Designing a minibinder against a type I restriction modification specificity protein

The target is the Type I restriction modification DNA specificity domain-containing protein from Eubacteriales.

Target sequence, possibly a single domain: MFGDPFNDEKGYGIKKLGEVTEVNPKKSEIKELDKDLIVSFVPMDRVSEKGEFAPELSKPISEVYNGFTYFKDNDVLFAKITPCMENGKGAIAINLSNGIGFGSTEFHVLRPIKDNSNPYWIYHLTTLIEFRRLAERKMTGSAGQKRVPTDFLNNVEVVIPPIELQNQFADFAKQVDKLKFILHLV

Starting binder sequence: MSEEEKRMIRLAEFAIELLELAMRAYFGGGEEFVDEVLEEGRKVLSEEDMEELEKIKKMLRKIAKKQ

Backbone model:
């Protein structure tokens, strides 16, 4: 494997992923919103192994606030449970109803911190085989129920380029995403 | 599957592969495989589709120069 996300050959600096993202943001941050506000509901089958994201379902906050994982636009979703994790299920959350989503409890959420990381960089970093293999080695639980711990995501040390370089990558990644969404027209 | 859909699938698959190589260039690798991917693409893609992939190559060279 060429170009290792854990080896800083270019001298950009190694950072903990939890230093550039907020891992699993708390839903209490939206506790004062109207309970009737319509938000997206995103089960695991609306997220693919290639970054496809389909936020077609909507529900009032009151129906989804308890029992589901909270996220908002530009958060990165990472499936934490076997075999979804090993197969690469994940996406950038976009086009959410009122910018808010709730979904499978098996999502971890990585929220880019402004000026520290770009959601396209973070998402694509998590798709690299080296990242997924390391996450797999850190999974805990019973067979068939193994999950990546939150502490792994907070503490994993990865190469993080300056935000300007991440934004350049993101511009290109968006063009490739247009090609992937054409594939969904079937 | 229509021929248009088949064409778009092939183009997307090559573009995704080049995107991964672009990211790996930030880590210090992957650039040397870009021409190999483009050569494989020429076997099955139209010249018009290859022009889209060539934009990816330009981006990779830009990344390599900044490093």
């Amino acid at each position: 494997m060429f170009g290792d996300p854990f080896n800083d050959e270019k001298g950009y600096g190694i950072k903990k992923l939890g230093e550039v993202t907020e891992v699993n943001p708390k839903k209490s941050e939206i506790k004062e919103l109207d309970k009737d506000l319509i938000v997206s509901f995103v089960p695991m089958d609306r997220v693919s192994e290639k970054g496809e994201f389909a936020p077609e379902l909507s529900k009032p906050i009151s129906e989804v606030y308890n029992g589901f994982t909270y996220f908002k636009d530009n958060d990165v979703l990472f499936a934490k449970i076997t075999p979804c994790m090993e197969n690469g299920k994940g996406a950038i959350a976009i086009n959410l109803s009122n910018g808010i989503g709730f979904g499978s409890t098996e999502f971890h959420v990585l929220r880019p911190i402004k000026d520290n990381s770009n959601p396209y960089w973070i998402y694509h970093l998590t798709t690299l085989i080296e990242f997924r293999r390391l996450a797999e080695r850190k999974m805990t639980g019973s067979a068939g129920q193994k999950r990546v711990p939150t502490d792994f995501l907070n503490n994993v040390e990865v190469v993080i380029p300056p935000i300007e370089l991440q934004n350049q990558f993101a511009d290109f990644a968006k063009q490739v995403d247009k090609l992937k969404f054409i594939l969904h027209l079937v | 599957m229509s021929e248009e859909e088949k064409r778009m699938i092939r183009l997307a698959e090559f573009a995704i592969e080049l995107l991964e190589l672009a990211m790996r260039a930030y880590f210090g690798g992957g650039e040397e495989f870009v021409d190999e991917v483009l050569e494989e693409g020429r076997k099955v893609l139209s010249e018009e589709d290859m022009e889209e992939l060539e934009k990816i190559k330009k981006m990779l060279r830009k990344i390599a120069k900044k490093q």

All structures and binding changes described here are computed predictions rather than measurements.

Problem: Binder Met8, in helix 1, rests against target Ile182. What does changing Met8 to Lys do?

Solution: Predicted affinity increases, and this mutant becomes the working design. Lys8 still rests on target Ile182, so the contacts do not explain the gain. Its hydrocarbon stem may stand in for methionine while its charged tip suits the surroundings.

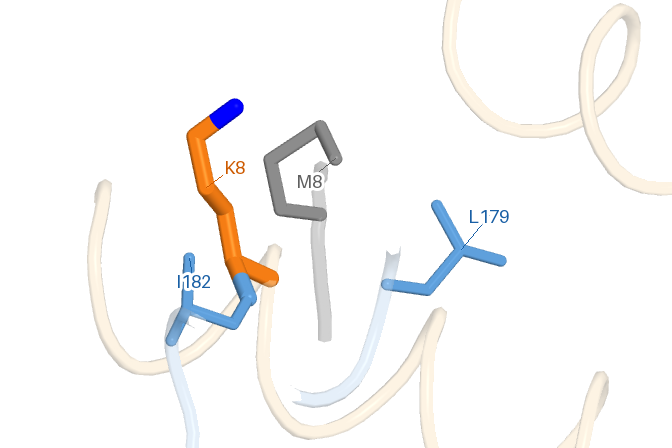
Binder Met8 to Lys, with the old side chain gray, the new one orange, and target Leu179 and Ile182 blue. Dashes in these pictures mark polar contacts in a single prediction; only those that persist from model to model count as bonds in the text.

Problem: In binder helix 3, Leu60 grazes target Phe172 and Ile63 packs against it. What follows from Leu60 to Arg with Ile63 to Thr?

Solution: The pair is predicted to impair binding severely, and no reliable complex emerges. Charged and polar groups probably make poor partners for the aromatic ring, though neither change can be blamed alone.

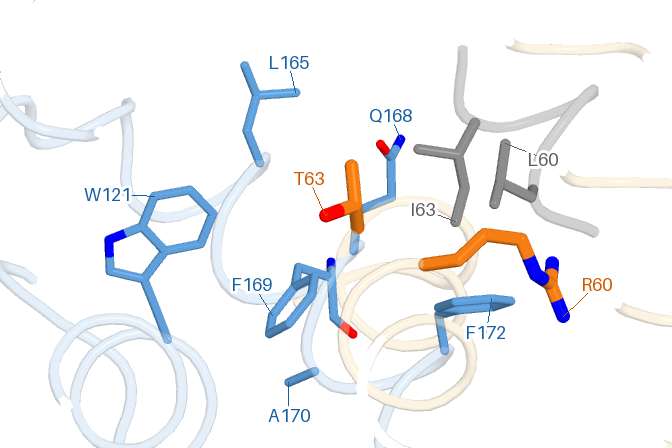
Binder Leu60 to Arg and Ile63 to Thr, laid onto the earlier pose near target Gln168, Phe169 and Phe172.

Problem: Binder Ile9, in helix 1, contacts target Leu183. How does Ile9 to Val fare?

Solution: It is predicted to be neutral, and the working design keeps Ile9. Valine still reaches target Leu183, which suggests that the extra carbon of isoleucine matters little.

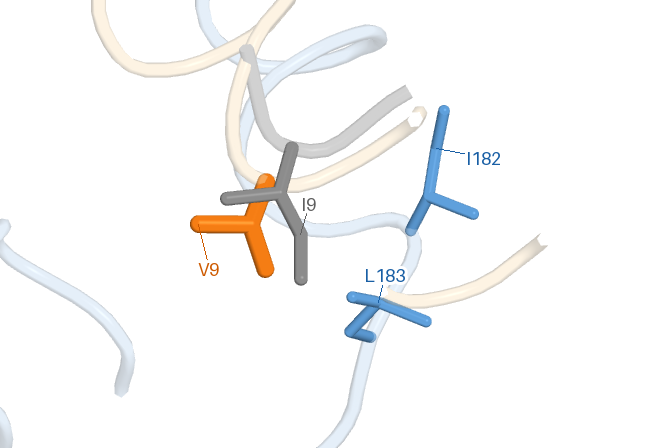
Binder Ile9 to Val beside target Ile182 and Leu183.

Problem: Binder Lys8 lies against target Ile182, while Gly28, in the loop after helix 1, brushes target Phe2, Glu9 and Lys10. What about Lys8 to Arg with Gly28 to Ser?

Solution: This is a far poorer predicted binder, and its placement is uncertain. Arginine preserves the charge, while serine may restrict a turn that glycine allows, but their effects are not separated.

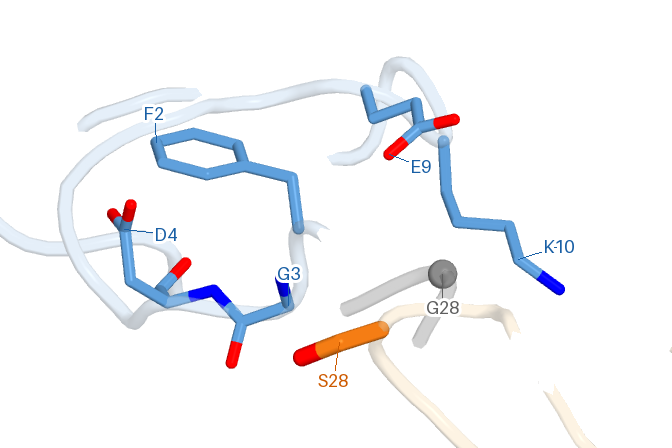
Binder Gly28 to Ser, laid onto the earlier pose near target Phe2, Glu9 and Lys10.

Problem: Target Phe172 meets binder Leu18 of helix 1 lightly and binder Ile56 of helix 3 more fully. What happens with Leu18 to Tyr and Ile56 to Trp?

Solution: Predicted affinity decreases sharply. Both rings contact target Phe172, and the tryptophan also reaches target Gln175 and Val176, so added contact need not help. Two bulky residues may crowd the binder's helices around this patch.

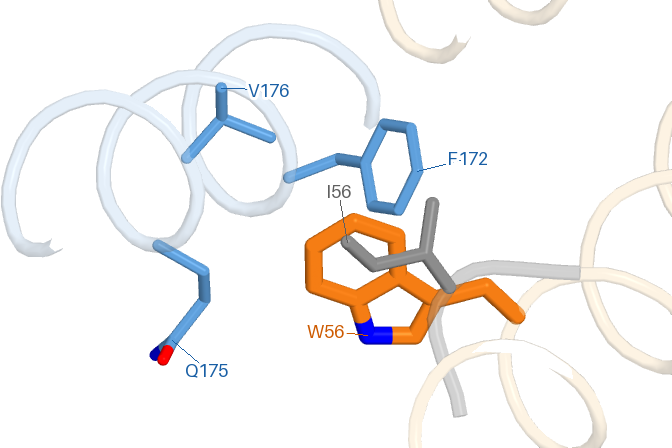
Binder Ile56 to Trp near target Phe172, Gln175 and Val176, with the old binder laid onto the new pose.

Problem: Binder Phe27, at the end of helix 1, nestles among target Gly3, Asp4, Pro5, Trp121, Leu128 and Val159. What is the effect of Phe27 to Asn?

Solution: The change is predicted to be highly deleterious, leaving no dependable pose. A small polar amide probably cannot fill this largely nonpolar pocket or repay the cost of shedding its water.

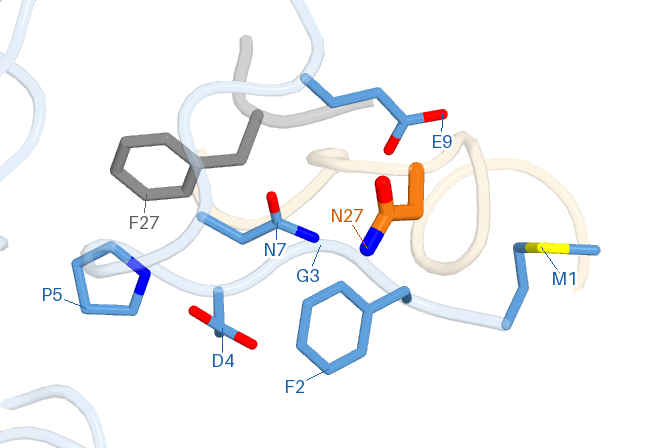
Binder Phe27 to Asn, laid onto the earlier pose near target Gly3, Asp4 and Pro5.

Problem: Binder Gly28 only skims target Phe2, Glu9 and Lys10 from its loop. How does Gly28 to Arg compare with the working design?

Solution: It is inferior by the score. The binder sits differently, with Arg28 forming a salt bridge to target Glu130, a contact with target Asp4 and a backbone hydrogen bond to target Gly3. These links apparently do not make up for the altered loop or pose.

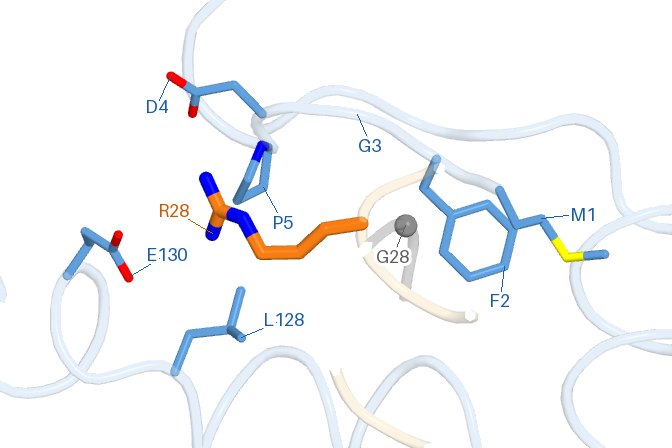
Binder Gly28 to Arg near target Gly3, Asp4 and Glu130, with the old binder laid onto the new pose.

Problem: Binder Arg24, in helix 1, forms a salt bridge with target Glu130 and a hydrogen bond to the backbone of target Gly3. Binder Glu32, in helix 2, has no lasting target contact. What do Arg24 to Tyr and Glu32 to Phe do together?

Solution: They are predicted to impair binding. Tyr24 lies against target Met1 and Leu128 without either polar link, and Phe32 finds no steady partner. The lost salt bridge is a plausible cause, but either change could contribute.

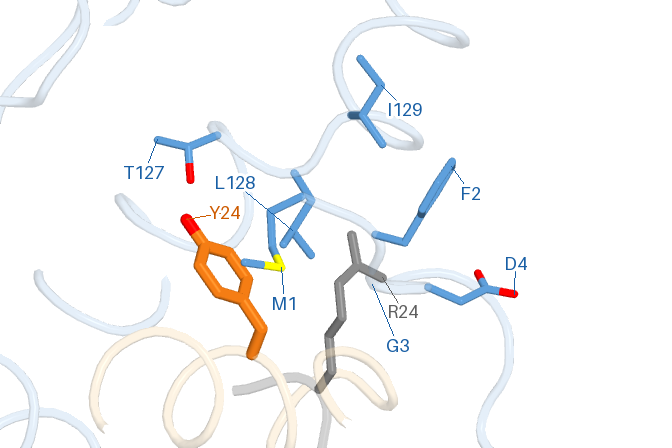
Binder Arg24 to Tyr near target Met1, Gly3 and Leu128.

Problem: Along binder helix 1, Lys8 touches target Ile182 and Glu20 touches target Leu128. What results from Lys8 to Met with Glu20 to Asp?

Solution: Predicted affinity decreases greatly. Met8 keeps its contact, but the shorter Asp20 hardly reaches target Leu128. Met8 alone merely restores the starting design, a smaller setback, so Asp20 probably adds to the loss, perhaps also because aspartate favors helices less.

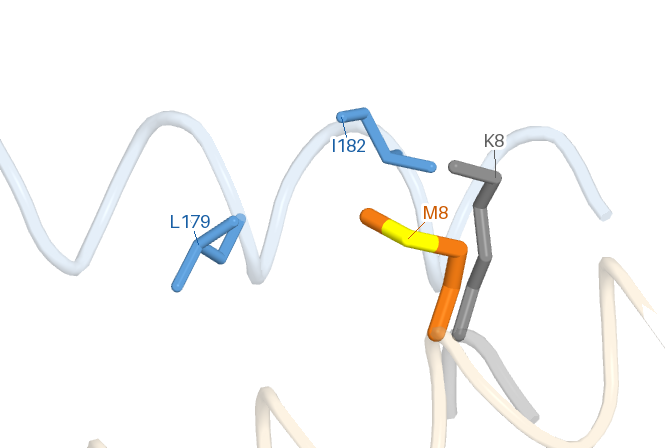
Binder Lys8 to Met beside target Leu179 and Ile182.

Problem: Binder Met23, in helix 1, sits among target Trp121, His124, Leu125, Leu128 and Phe169, and binder Gly28 grazes target Phe2, Glu9 and Lys10. How does Met23 to His with Gly28 to Lys fare?

Solution: The mutant is far inferior by the score and cannot be placed with confidence. Histidine may be too polar and rigid for the hydrophobic pocket, and lysine may disturb the loop.

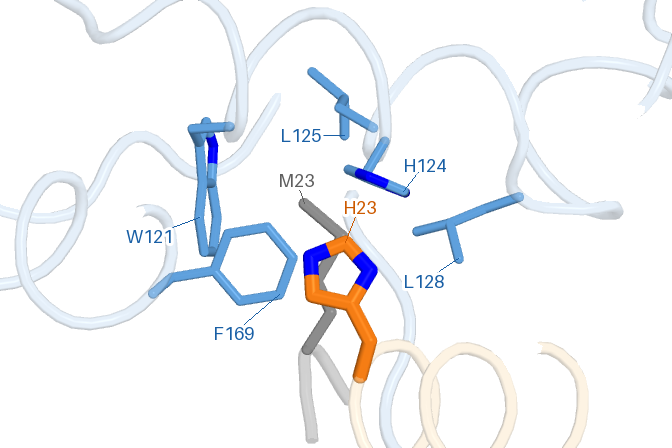
Binder Met23 to His, laid onto the earlier pose among target Trp121, His124, Leu125, Leu128 and Phe169.

Problem: Binder Met59, in helix 3, leans on target Phe172 and Gln175. What does Met59 to Lys do?

Solution: Predicted affinity is essentially unchanged, so Met59 stays. Lysine keeps both contacts and adds a hydrogen bond to target Gln175, while contacts shift near the start of binder helix 1. A long flexible chain of either kind seems adequate.

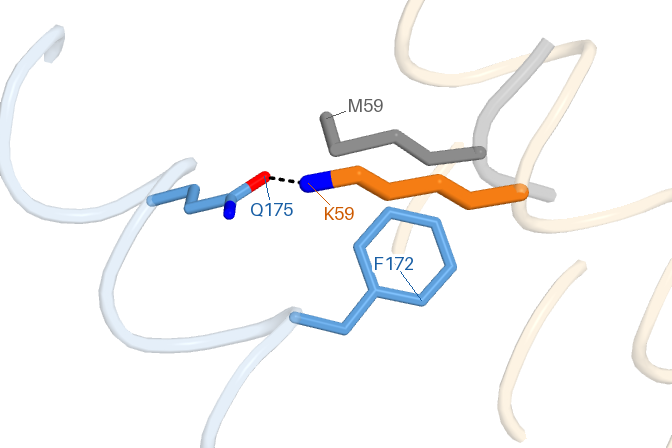
Binder Met59 to Lys beside target Phe172 and Gln175.

Problem: Binder Lys8 packs against target Ile182 from helix 1. What happens when Lys8 to Glu reverses its charge?

Solution: The result is a poorer predicted binder. Glu8 makes only glancing contact with target Ile182 and Leu183. Since lysine also outranks methionine, both reach and positive charge may count here, although no salt bridge appears.

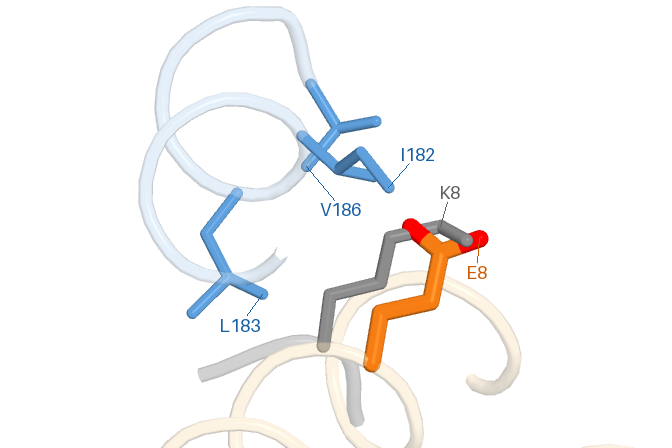
Binder Lys8 to Glu near target Ile182, Leu183 and Val186.

Problem: Binder Lys8 contacts target Ile182, and binder Phe27 occupies the pocket around target Pro5, Trp121 and Val159. What comes of Lys8 to Met with Phe27 to Ile?

Solution: The combination is predicted to be strongly deleterious and yields no trustworthy pose. Met8 alone costs less, which points to Ile27. A branched hydrophobic side chain seems a poor substitute for a flat ring.

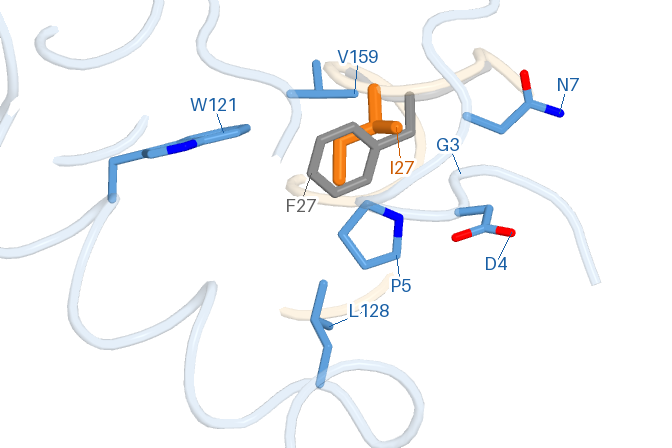
Binder Phe27 to Ile among target Pro5, Trp121, Leu128 and Val159.

Problem: Binder Ala25, late in helix 1, is just within reach of target Lys10. How does Ala25 to Trp turn out?

Solution: Predicted affinity decreases. The backbone of Trp25 hydrogen bonds to target Lys10, but its ring gains no packing, and binder Tyr26 loses a hydrogen bond to target Gln168. The added bulk may unsettle its neighbors.

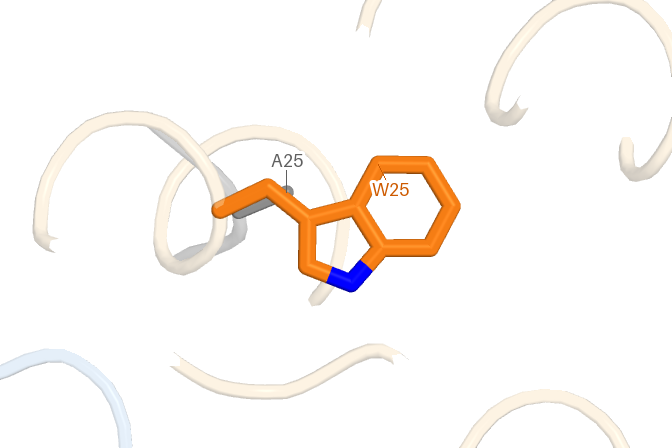
Binder Ala25 to Trp, with no target residue near enough to be drawn.

Problem: Binder Met23 fills the hollow formed by target Trp121, His124, Leu125, Leu128 and Phe169. What is the effect of Met23 to Lys?

Solution: It is predicted to impair binding greatly. Lys23 gains a hydrogen bond to target Thr127 but loses touch with target Trp121 and Leu125. That bond probably cannot offset poorer packing and a charge in hydrophobic surroundings.

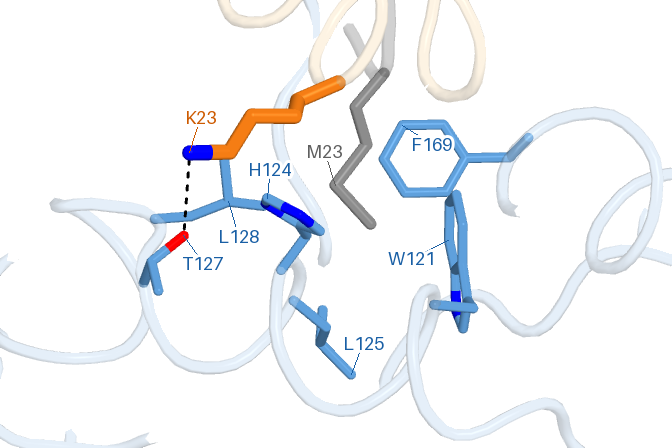
Binder Met23 to Lys among target Trp121, His124, Leu125, Thr127, Leu128 and Phe169.

Problem: Binder Arg24 makes polar links to target Gly3 and Glu130, and binder Leu60 brushes target Phe172. What about Arg24 to Val with Leu60 to Phe?

Solution: This mutant is inferior by the score. Val24 contacts target Phe2 and Gly3, and Phe60 settles against target Phe172, but the arginine's links are gone. Their loss may outweigh the new packing, though the larger residue in helix 3 could also be responsible.

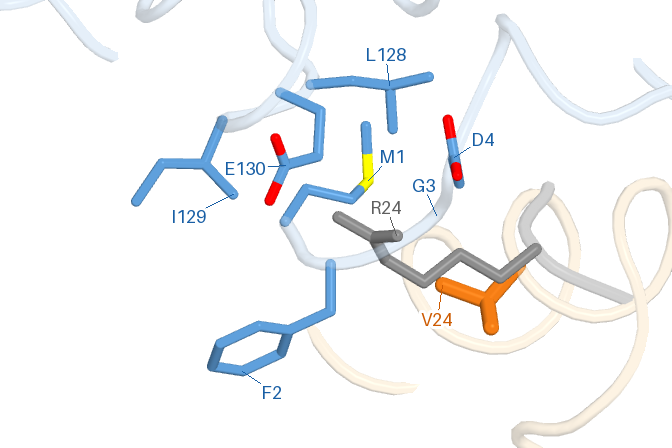
Binder Arg24 to Val near target Phe2, Gly3 and Glu130.

Problem: Binder Glu32, in helix 2, has no persistent partner on the target. What does Glu32 to Trp do?

Solution: The change is predicted to be deleterious. Trp32 has no steady partner either, so contacts offer no explanation. A charged residue may simply suit this part of the binder, which cautions against blaming Tyr24 alone in the mutant that also carries Phe32.

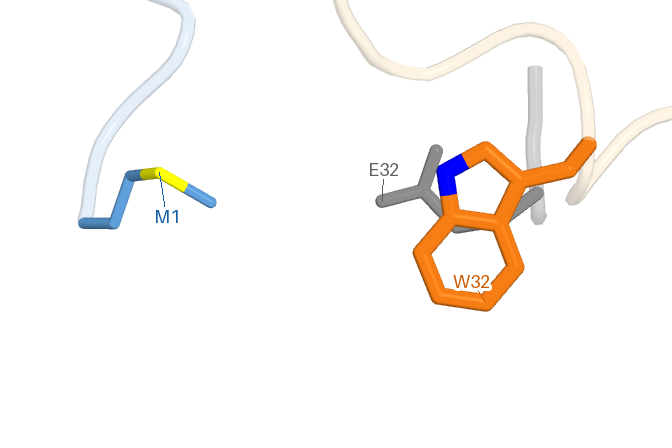
Binder Glu32 to Trp, shown with target Met1.

Problem: Binder Tyr26, in helix 1, lies against target Trp121, Leu165 and Phe169, and hydrogen bonds to target Gln168 and the Phe169 backbone. Binder Ile56, in helix 3, touches target Phe172. What follows from Tyr26 to Val with Ile56 to Leu?

Solution: Predicted affinity increases greatly, and both changes enter the working design. Val26 contacts target Trp121, Pro161 and Leu165, and its backbone hydrogen bonds to target Tyr12. Leu56 reaches target Val176 as well as Phe172, while binder Leu18 and Ala22 close onto target Phe172 and Phe169, respectively. Snugger seating may outweigh the tyrosine's lost hydrogen bonds, but neither change can be credited alone.

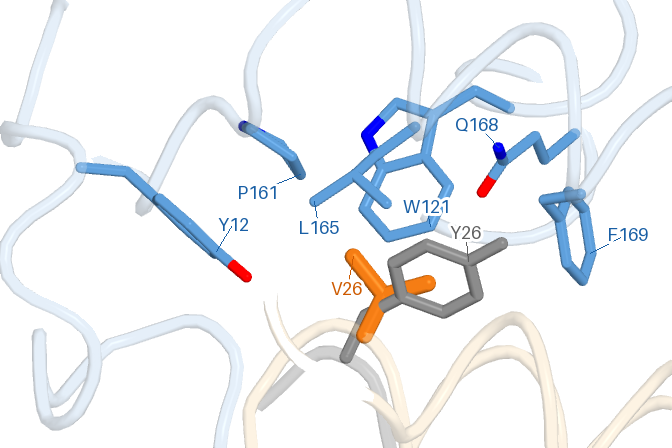
Binder Tyr26 to Val among target Tyr12, Trp121, Pro161, Leu165, Gln168 and Phe169.

The best design overall carries Met8 to Lys, Tyr26 to Val and Ile56 to Leu. It is a far better predicted binder than the start, with a confidently modelled interface.

Final binder sequence: MSEEEKRKIRLAEFAIELLELAMRAVFGGGEEFVDEVLEEGRKVLSEEDMEELEKLKKMLRKIAKKQ

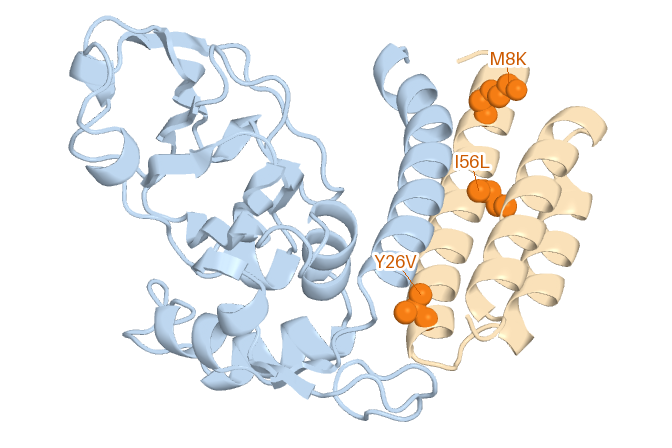
The whole final complex, with the target pale blue, the binder pale orange and the side chains that differ from the start as orange spheres.

The predictions favor a mostly hydrophobic face on binder helix 1, supported by helix 3. The clearest preferences are an uncharged, flexible Met23 in the pocket around target Trp121 and Leu125, and an aromatic Phe27 beside target Pro5 and Val159. Binder Leu19 also lies at the heart of the modelled interface, though no mutant tests it. Around target Phe172, the favored arrangement uses medium-sized aliphatic residues at binder positions 18, 56, 60 and 63, with Leu56 accompanied by a compact Val26 near target Leu165.

Toward the edges, the predictions favor binder Lys8, a small Ala25, a flexible Gly28 and a charged Glu32. Binder Arg24 seems worth keeping for its salt bridge to target Glu130, although it is never changed alone. Binder position 9 tolerates valine, and position 59 tolerates lysine. The predictions argue against polar side chains in the hydrophobic pockets, against enlarging binder positions 18 and 56 together, and against adding large rings where they find nothing on the target to rest against.